Client: A tyrosine sits on one strand of my target's binding site, among glutamates, arginines and nearby loops. The target is a thioesterase domain-containing protein: MDDDLDARIRSGQALSESMGNFRVTGWDAQRKVASATFTVRREYCHTNGTIAQGGFITAWLDAAMAHAVIHDTGHTQTVFSLEIKVSFYEKVGPGEGTVEGRVIRRGKRIAFMEAALYNANGQLAAEATSTGILAPL

My starting binder is this nanobody: QVQLVESGGGLVQAGGSLRLSCAASGFTVSRRDMAWFRRAPGKEREFVAAIRRAFREIFYTDSVKGRFTISRDHAKNTVSLQMNSLRPEDTAVYYCATILGGIKARYWGQGTRVTVSA

Structure prediction before any mutation:
Amino acid sequence: MDDDLDARIRSGQALSESMGNFRVTGWDAQRKVASATFTVRREYCHTNGTIAQGGFITAWLDAAMAHAVIHDTGHTQTVFSLEIKVSFYEKVGPGEGTVEGRVIRRGKRIAFMEAALYNANGQLAAEATSTGILAPL
Amino acid sequence: QVQLVESGGGLVQAGGSLRLSCAASGFTVSRRDMAWFRRAPGKEREFVAAIRRAFREIFYTDSVKGRFTISRDHAKNTVSLQMNSLRPEDTAVYYCATILGGIKARYWGQGTRVTVSA
Repeated sequence: MDDDLDARIRSGQALSESMGNFRVTGWDAQRKVASATFTVRREYCHTNGTIAQGGFITAWLDAAMAHAVIHDTGHTQTVFSLEIKVSFYEKVGPGEGTVEGRVIRRGKRIAFMEAALYNANGQLAAEATSTGILAPL
Repeated sequence: QVQLVESGGGLVQAGGSLRLSCAASGFTVSRRDMAWFRRAPGKEREFVAAIRRAFREIFYTDSVKGRFTISRDHAKNTVSLQMNSLRPEDTAVYYCATILGGIKARYWGQGTRVTVSA
């Protein structure tokens, strides 16, 4: 029993570590915004290690939205994405990045979310919207 | 290099208005979060207002809500602070800043002085 819980905790830590040490740094309940940091590693980048692949950027945006739902529900529910739309505005190079996820609207079964990602230069580099299905943790 | 230049400060009577402007130069700033801070004589710098790109959020400190309006002009690459119904306690040097992570400032301008006389 305790070994199974430890395995789930270790698996979640391993995923976060593989995503550039993705770490939730704050939750603002009035705005319904979760904030997180991550490191863009060179192995996530194309063009001679200088530009983060869009799939990694999407993963950071998606994680921020999911954490916003988890916090908004008091850690009783998570969300499974039905769709994610991402707009890419600026290059994201190696270094520290930040991302915020926001719950736009949450019903009993459906959550609507958005996210914003900043590159190491402080520029808004990508945004996302997403719809997802709520599920028990 | 980020360079921010504030203007529009001056002496004004209580109840009056001023409009501060902040111009960015030496780089292209198209998707940054911007803020105004102020420092009154003998006091620490305090947050006044912020305008964010993410989620189109705007924040004000409580003492200026309803009196001050922050705005952005993308074409001119400027941020402005319209200050109405000014009070003597609004006397300060006002600074424009770039911010990251809420209201944490990263780069500052040199400031513009606002003096509100009784």

How should I read your answers?

Consultant: Every structure and every effect on binding here comes from computation, not measurement. Numbering runs sequentially along each chain, with no antibody scheme. That tyrosine is the target's Y118, and each mutant is compared with the current lead, initially your starting nanobody.

Client: Binder D33 in CDR1 hydrogen-bonds to and rests against target Y118, while F55 in CDR2 lies against target V33, E100, R102, E114 and A115. Does D33I with F55Y strengthen, weaken or preserve binding?

Consultant: It weakens it greatly, by this estimate, and no reliable pose emerges. Isoleucine cannot keep the side-chain hydrogen bond, and tyrosine's hydroxyl may crowd the ring's niche. Either could be responsible.

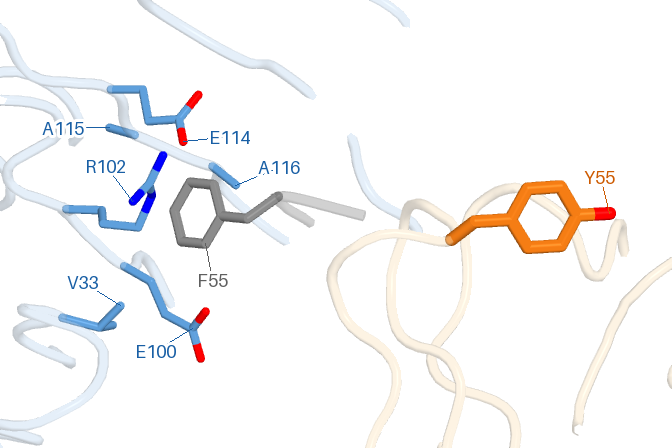
F55Y is overlaid on the earlier pose near target V33, E100, R102 and E114, with the old side chain gray, the new one orange and target residues blue. In every panel, a dashed line is a polar contact in that particular model; some don't hold up in repeat predictions, and the text doesn't count them.

Client: In CDR2, R52 forms a salt bridge with target E100, close to the like-charged target R31, which pairs with binder E57. How would you classify D33E, R52Y and E57M together?

Consultant: Strongly detrimental to predicted affinity, with no dependable placement. D33E keeps its charge, but the other changes remove the charges behind both salt bridges, a plausible cause.

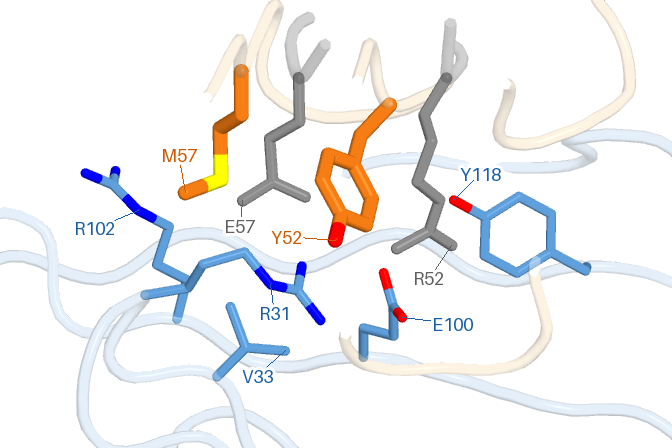
R52Y and E57M are shown beside target R31, E100 and Y118.

Client: The binder's own R31 touches target Y89, forms a salt bridge with E90 and bonds backbone to backbone with L124. Characterise R31W with F55Y and E57T.

Consultant: Severely impaired binding is predicted, and the pose is uncertain. Tryptophan and threonine are uncharged, so losing the pairings with target E90 and R31 may contribute.

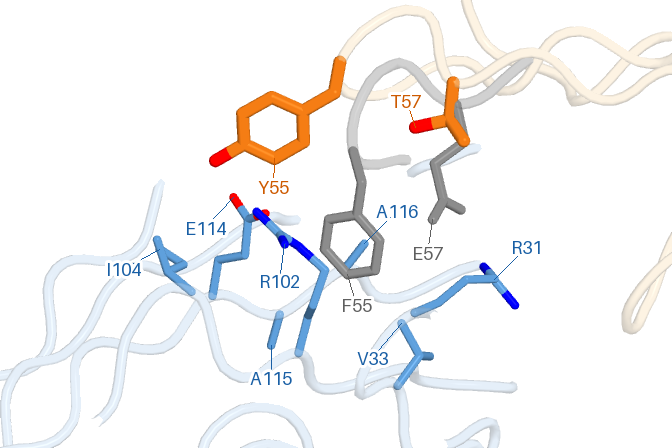
F55Y and E57T are overlaid on the earlier pose near target R31, V33, R102 and E114.

Client: Binder A54, like D33, leans on target Y118, and bonds to it through its backbone. Can I order D33Y, A54L and E57W without worrying about losing binding?

Consultant: No, predicted binding drops sharply, leaving no trustworthy pose. Larger side chains may overcrowd Y118, while E57W gives up a salt bridge.

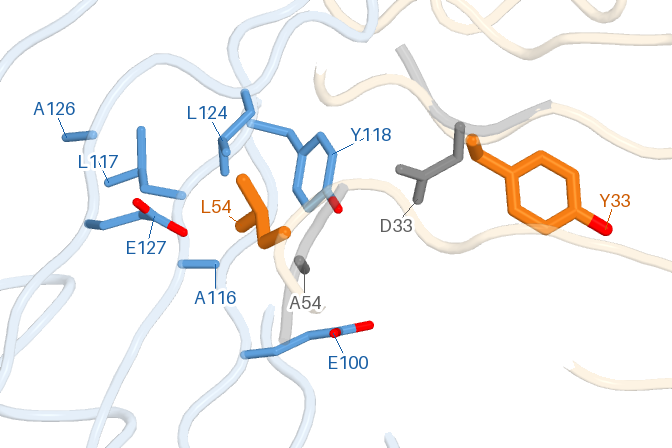
A54L and D33Y are overlaid on the earlier pose around target E100, Y118 and L124.

Client: R106 in the binder's CDR3 hydrogen-bonds to the backbone of target A120. What is your estimate for R106H with R31Q and R52W?

Consultant: Much weaker binding, by this estimate, with no settled pose. The partners of target E90 and E100 disappear together, which probably hurts, though R106H cannot be judged separately.

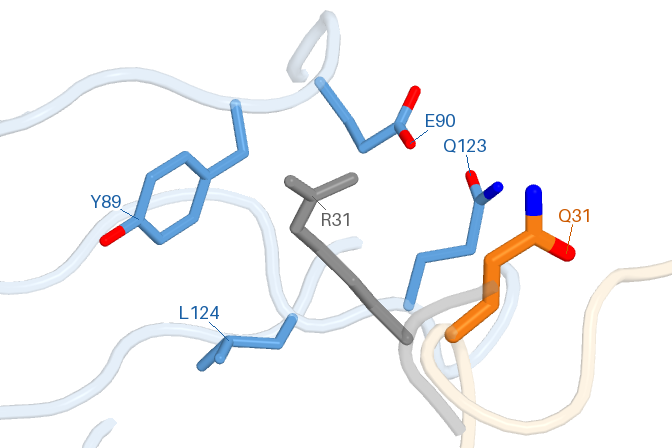
Binder R31Q is overlaid on the earlier pose beside target Y89, E90 and L124.

Client: Binder R32 in CDR1 hydrogen-bonds to the backbone of target N121. Is R32E with A54T and F55Y enhancing, neutral or detrimental?

Consultant: Highly detrimental in the prediction, and the new contacts are unresolved. Reversing a charge could matter, as could enlarging adjacent CDR2 residues that already touch the target.

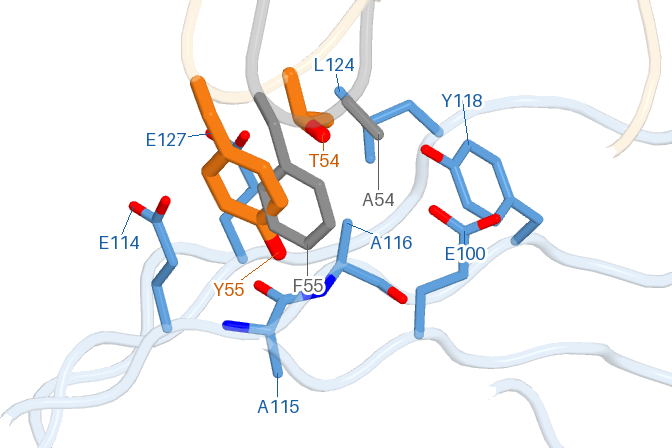
F55Y and A54T appear among target E100, E114, Y118 and L124.

Client: Binder L100 in CDR3 only grazes target T98. What is the outcome of L100Y with D33L and R52Y?

Consultant: Modelled binding is badly impaired, with no convincing arrangement. Giving up polar contacts to target Y118 and E100 at once may be the cause.

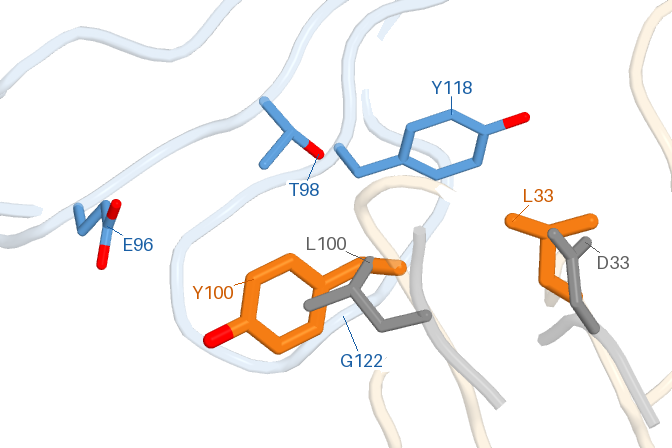
L100Y and D33L are shown with target T98, Y118 and G122.

Client: Binder R53 in CDR2 rests against target L124. Can I safely order R53Y with R31T and R32S?

Consultant: No, expect a large loss of binding. No pose is reliable, but threonine and serine are probably too short to reach where the CDR1 arginines do, and neither offers target E90 a charge.

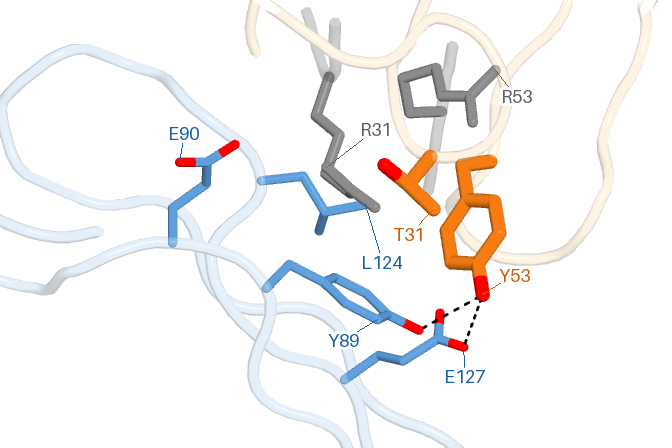
Binder R53Y and R31T appear near target Y89, E90 and L124.

Client: Binder T28 in CDR1 and K104 in CDR3 make no lasting target contact. Do T28P and K104S, together with R32E, preserve binding?

Consultant: They weaken it substantially, by this estimate, and leave the placement unclear. Glutamate may suit the target's N121 loop poorly, since it cannot donate a hydrogen bond to a backbone carbonyl. Proline could also reshape CDR1.

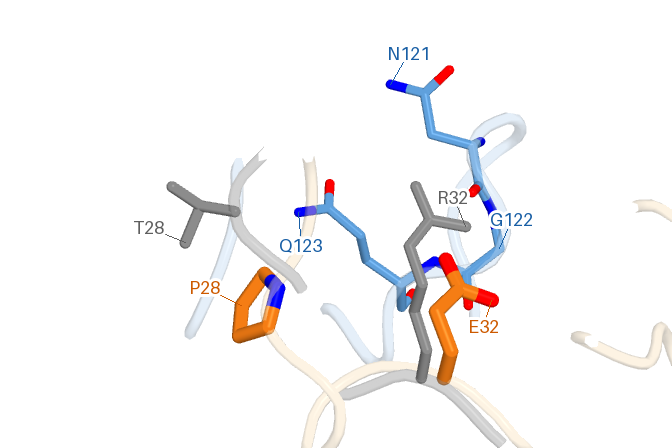
R32E and T28P are overlaid on the earlier pose by target N121, G122 and Q123.

Client: Binder I103 in CDR3 also lacks a consistent contact. Classify I103T with R32Q, which replaces the arginine bonded to target N121.

Consultant: Neutral, as computed, so neither change is kept. Q32 bonds to the backbone of target G122 instead, and T103 remains unengaged. Binder R53 and R106 gain hydrogen bonds to target Y89 and the N121 backbone respectively, and binder R56 pairs with target E114, but A54 loses its hold on Y118. Gains and losses seem to cancel.

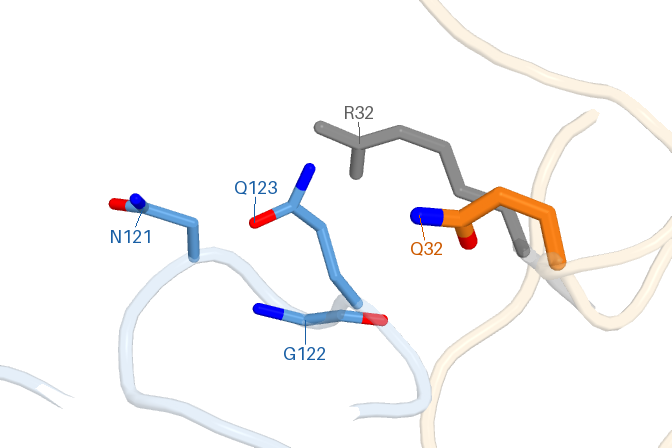
R32Q is shown beside target N121, G122 and Q123.

Client: Characterise D33V with L100Y, replacing the aspartate bonded to target Y118 and the leucine grazing target T98.

Consultant: Predicted binding is essentially unchanged, and the current lead stays. V33 hardly reaches Y118, while Y100 settles against target G122 and binder R53 engages target Y89. Binder A54 lets go of Y118, and R106 loses its bond to target A120. The aspartate is apparently dispensable here, perhaps because the new contacts compensate.

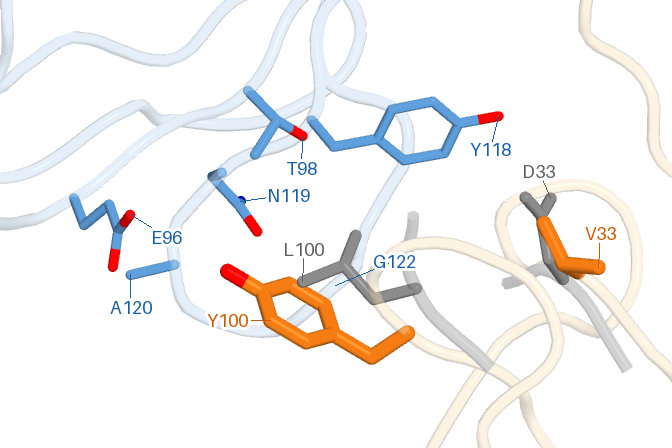
L100Y and D33V appear with target T98, Y118, A120 and G122.

Client: Can I order R31K with R32Y without losing binding? Those binder arginines contact target Y89, E90, L124 and N121.

Consultant: Yes, binding is predicted to improve, and this mutant becomes the current lead. K31 keeps the E90 salt bridge and the L124 backbone bond, though it leaves Y89. Y32 trades the N121 bond for packing against target G122 and Q123. Binder R106 now engages N121, while binder E57 sits near the like-charged target E100. A flat ring plausibly suits the exposed backbone around a glycine, but neither change can be credited alone.

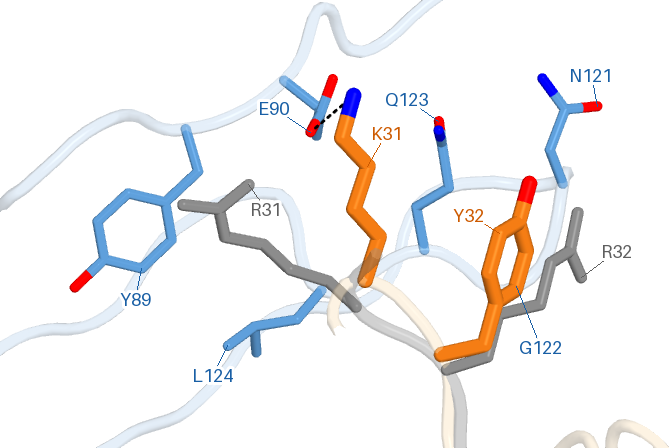
Binder R31K and R32Y are shown against target E90, G122, Q123 and L124.

Client: In this lead, binder F59 in CDR2 lies against target R31, R53 against target L124 and D33 against Y118. What is your estimate for D33Y, R53F and F59W?

Consultant: Far weaker binding, by this estimate, without a credible pose. These bulky rings may be more than the interface can accommodate together.

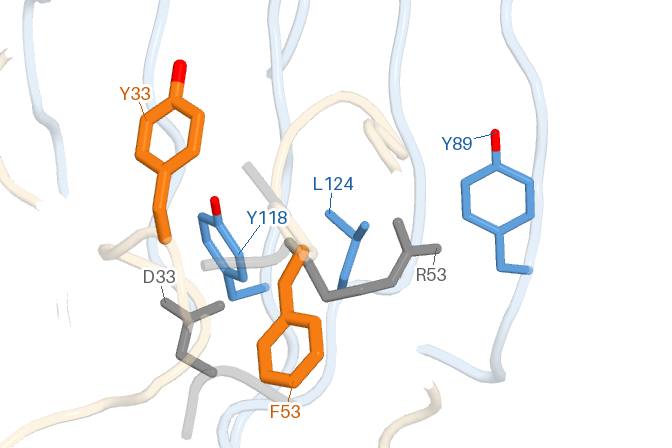
R53F and D33Y appear beside target Y89, Y118 and L124.

Client: Classify Y32Q, R52I and R53I. The outgoing residues meet the target at G122 and Q123, at E100 and at L124, respectively.

Consultant: Very detrimental to modelled affinity, with contacts left undetermined. Glutamine at binder position 32 is tolerated in an earlier mutant, so I suspect the lost CDR2 arginines, although removing the ring may add to the cost.

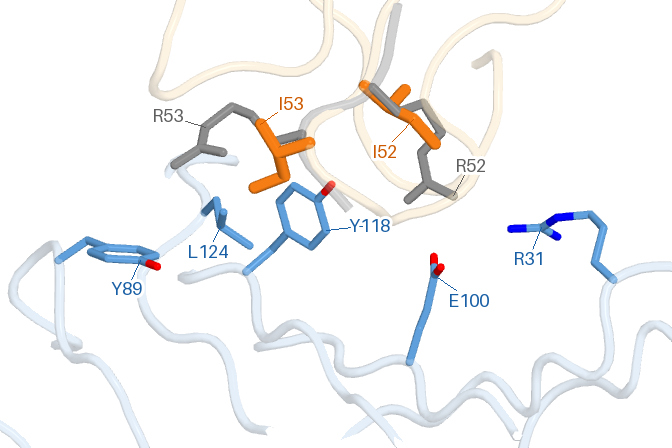
R53I and R52I are overlaid on the earlier pose near target Y89, E100, Y118 and L124.

Client: Binder K31 pairs with target E90, and R52 with target E100. How does K31M with R52K fare?

Consultant: Computed binding is heavily impaired, and no pose is secure. Methionine resembles lysine in length but lacks its charge, while lysine keeps arginine's charge without its reach or broad hydrogen-bonding group. Either difference could matter.

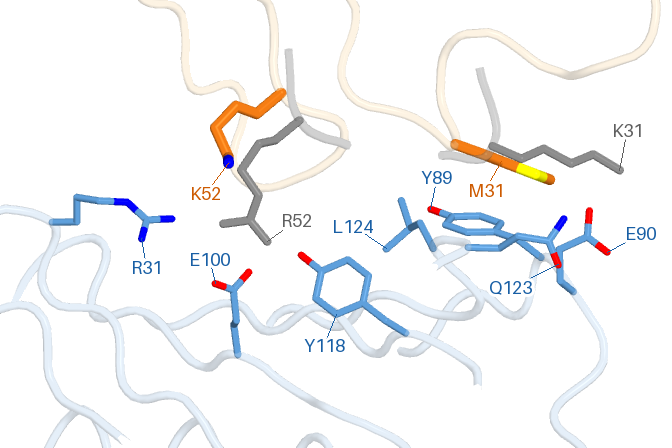
K31M and R52K are shown with target R31, E90, E100 and Y118.

Client: Is D33L with F59G safe to order, given the present contacts with target Y118 and R31?

Consultant: No, binding is expected to fall steeply, with no clear pose. Glycine removes the ring beside target R31 entirely. Leucine may also fit poorly at Y118, even though the smaller valine is tolerated alongside L100Y.

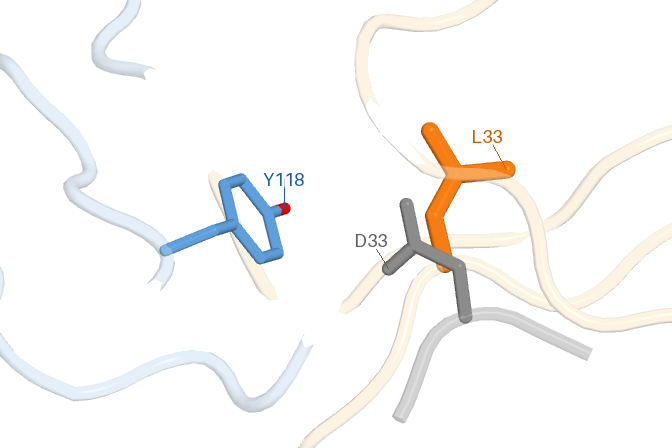
D33L is shown next to target Y118.

Client: In the current lead's CDR3, L100 just brushes target G122, and G101 and I103 have no stable contact. Do L100I, G101A and I103F strengthen, weaken or preserve binding?

Consultant: They strengthen it greatly, by this estimate, and all are kept. I100 nestles against target Y118 and G122. A101 lies on target T98, V99, E100 and Y118, with a backbone hydrogen bond to T98, and F103 rests against target R31.

CDR2 adjusts too: R53 meets target Y89, A54 moves from Y118 to target L124, and F55 leaves target V33 while its backbone bonds to target E127. The likely gain is that a mostly idle stretch of CDR3 now covers the strand surface, though the individual contributions are unknown.

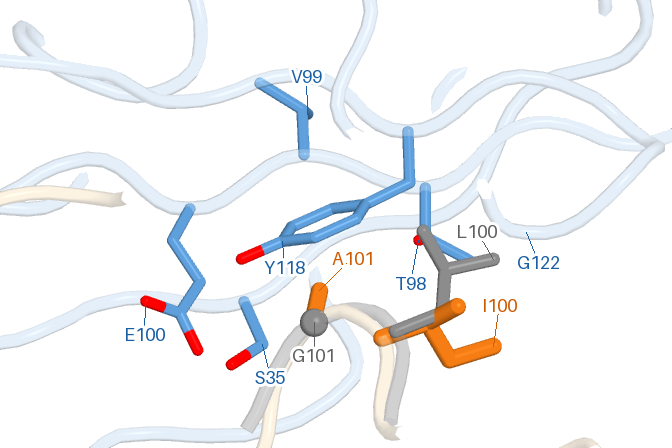
G101A and L100I are shown near target T98, V99, E100, Y118 and G122, with the old binder laid onto the new pose.

Client: Which design comes out best overall?

Consultant: The one carrying R31K, R32Y, L100I, G101A and I103F. It has a confidently modelled interface and is predicted to bind far better than the start: QVQLVESGGGLVQAGGSLRLSCAASGFTVSKYDMAWFRRAPGKEREFVAAIRRAFREIFYTDSVKGRFTISRDHAKNTVSLQMNSLRPEDTAVYYCATIIAGFKARYWGQGTRVTVSA

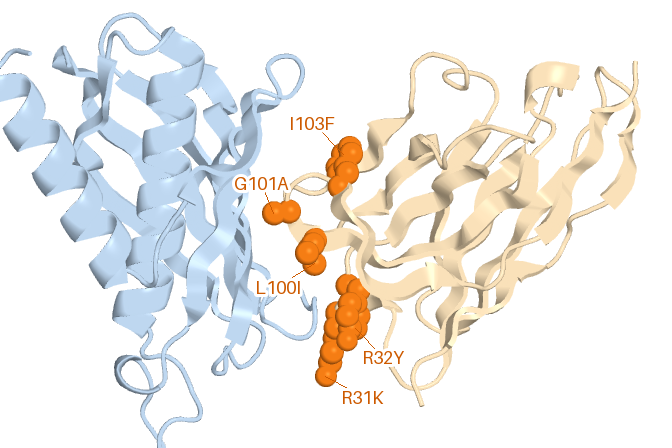
The whole final complex has the target in pale blue, the binder in pale orange and the side chains that differ from the start as orange spheres.

Client: What does this target want from a binder?

Consultant: The predictions favor close packing around target Y118, framed by matched charges. On the binder, that means a positive residue at 31 for target E90, arginine at 52 for target E100 and glutamate at 57 for target R31. They favor aromatic rings at binder 32, over target G122 and Q123, at 55, where phenylalanine lies across the strands, and at 59 and 103, against target R31. In CDR3, isoleucine at 100 and a small alanine at 101 fit beside Y118. Binder D33 supplies a hydrogen bond there, although valine passes in one combination.

They disfavor mutants that remove those charge pairs, replace binder R52 or R53, enlarge A54, or carry R32E, F55Y, D33Y or D33L. Each of those changes comes bundled with others, so treat them as warnings, and favor keeping the charged contacts while adding snug packing where a loop has little contact.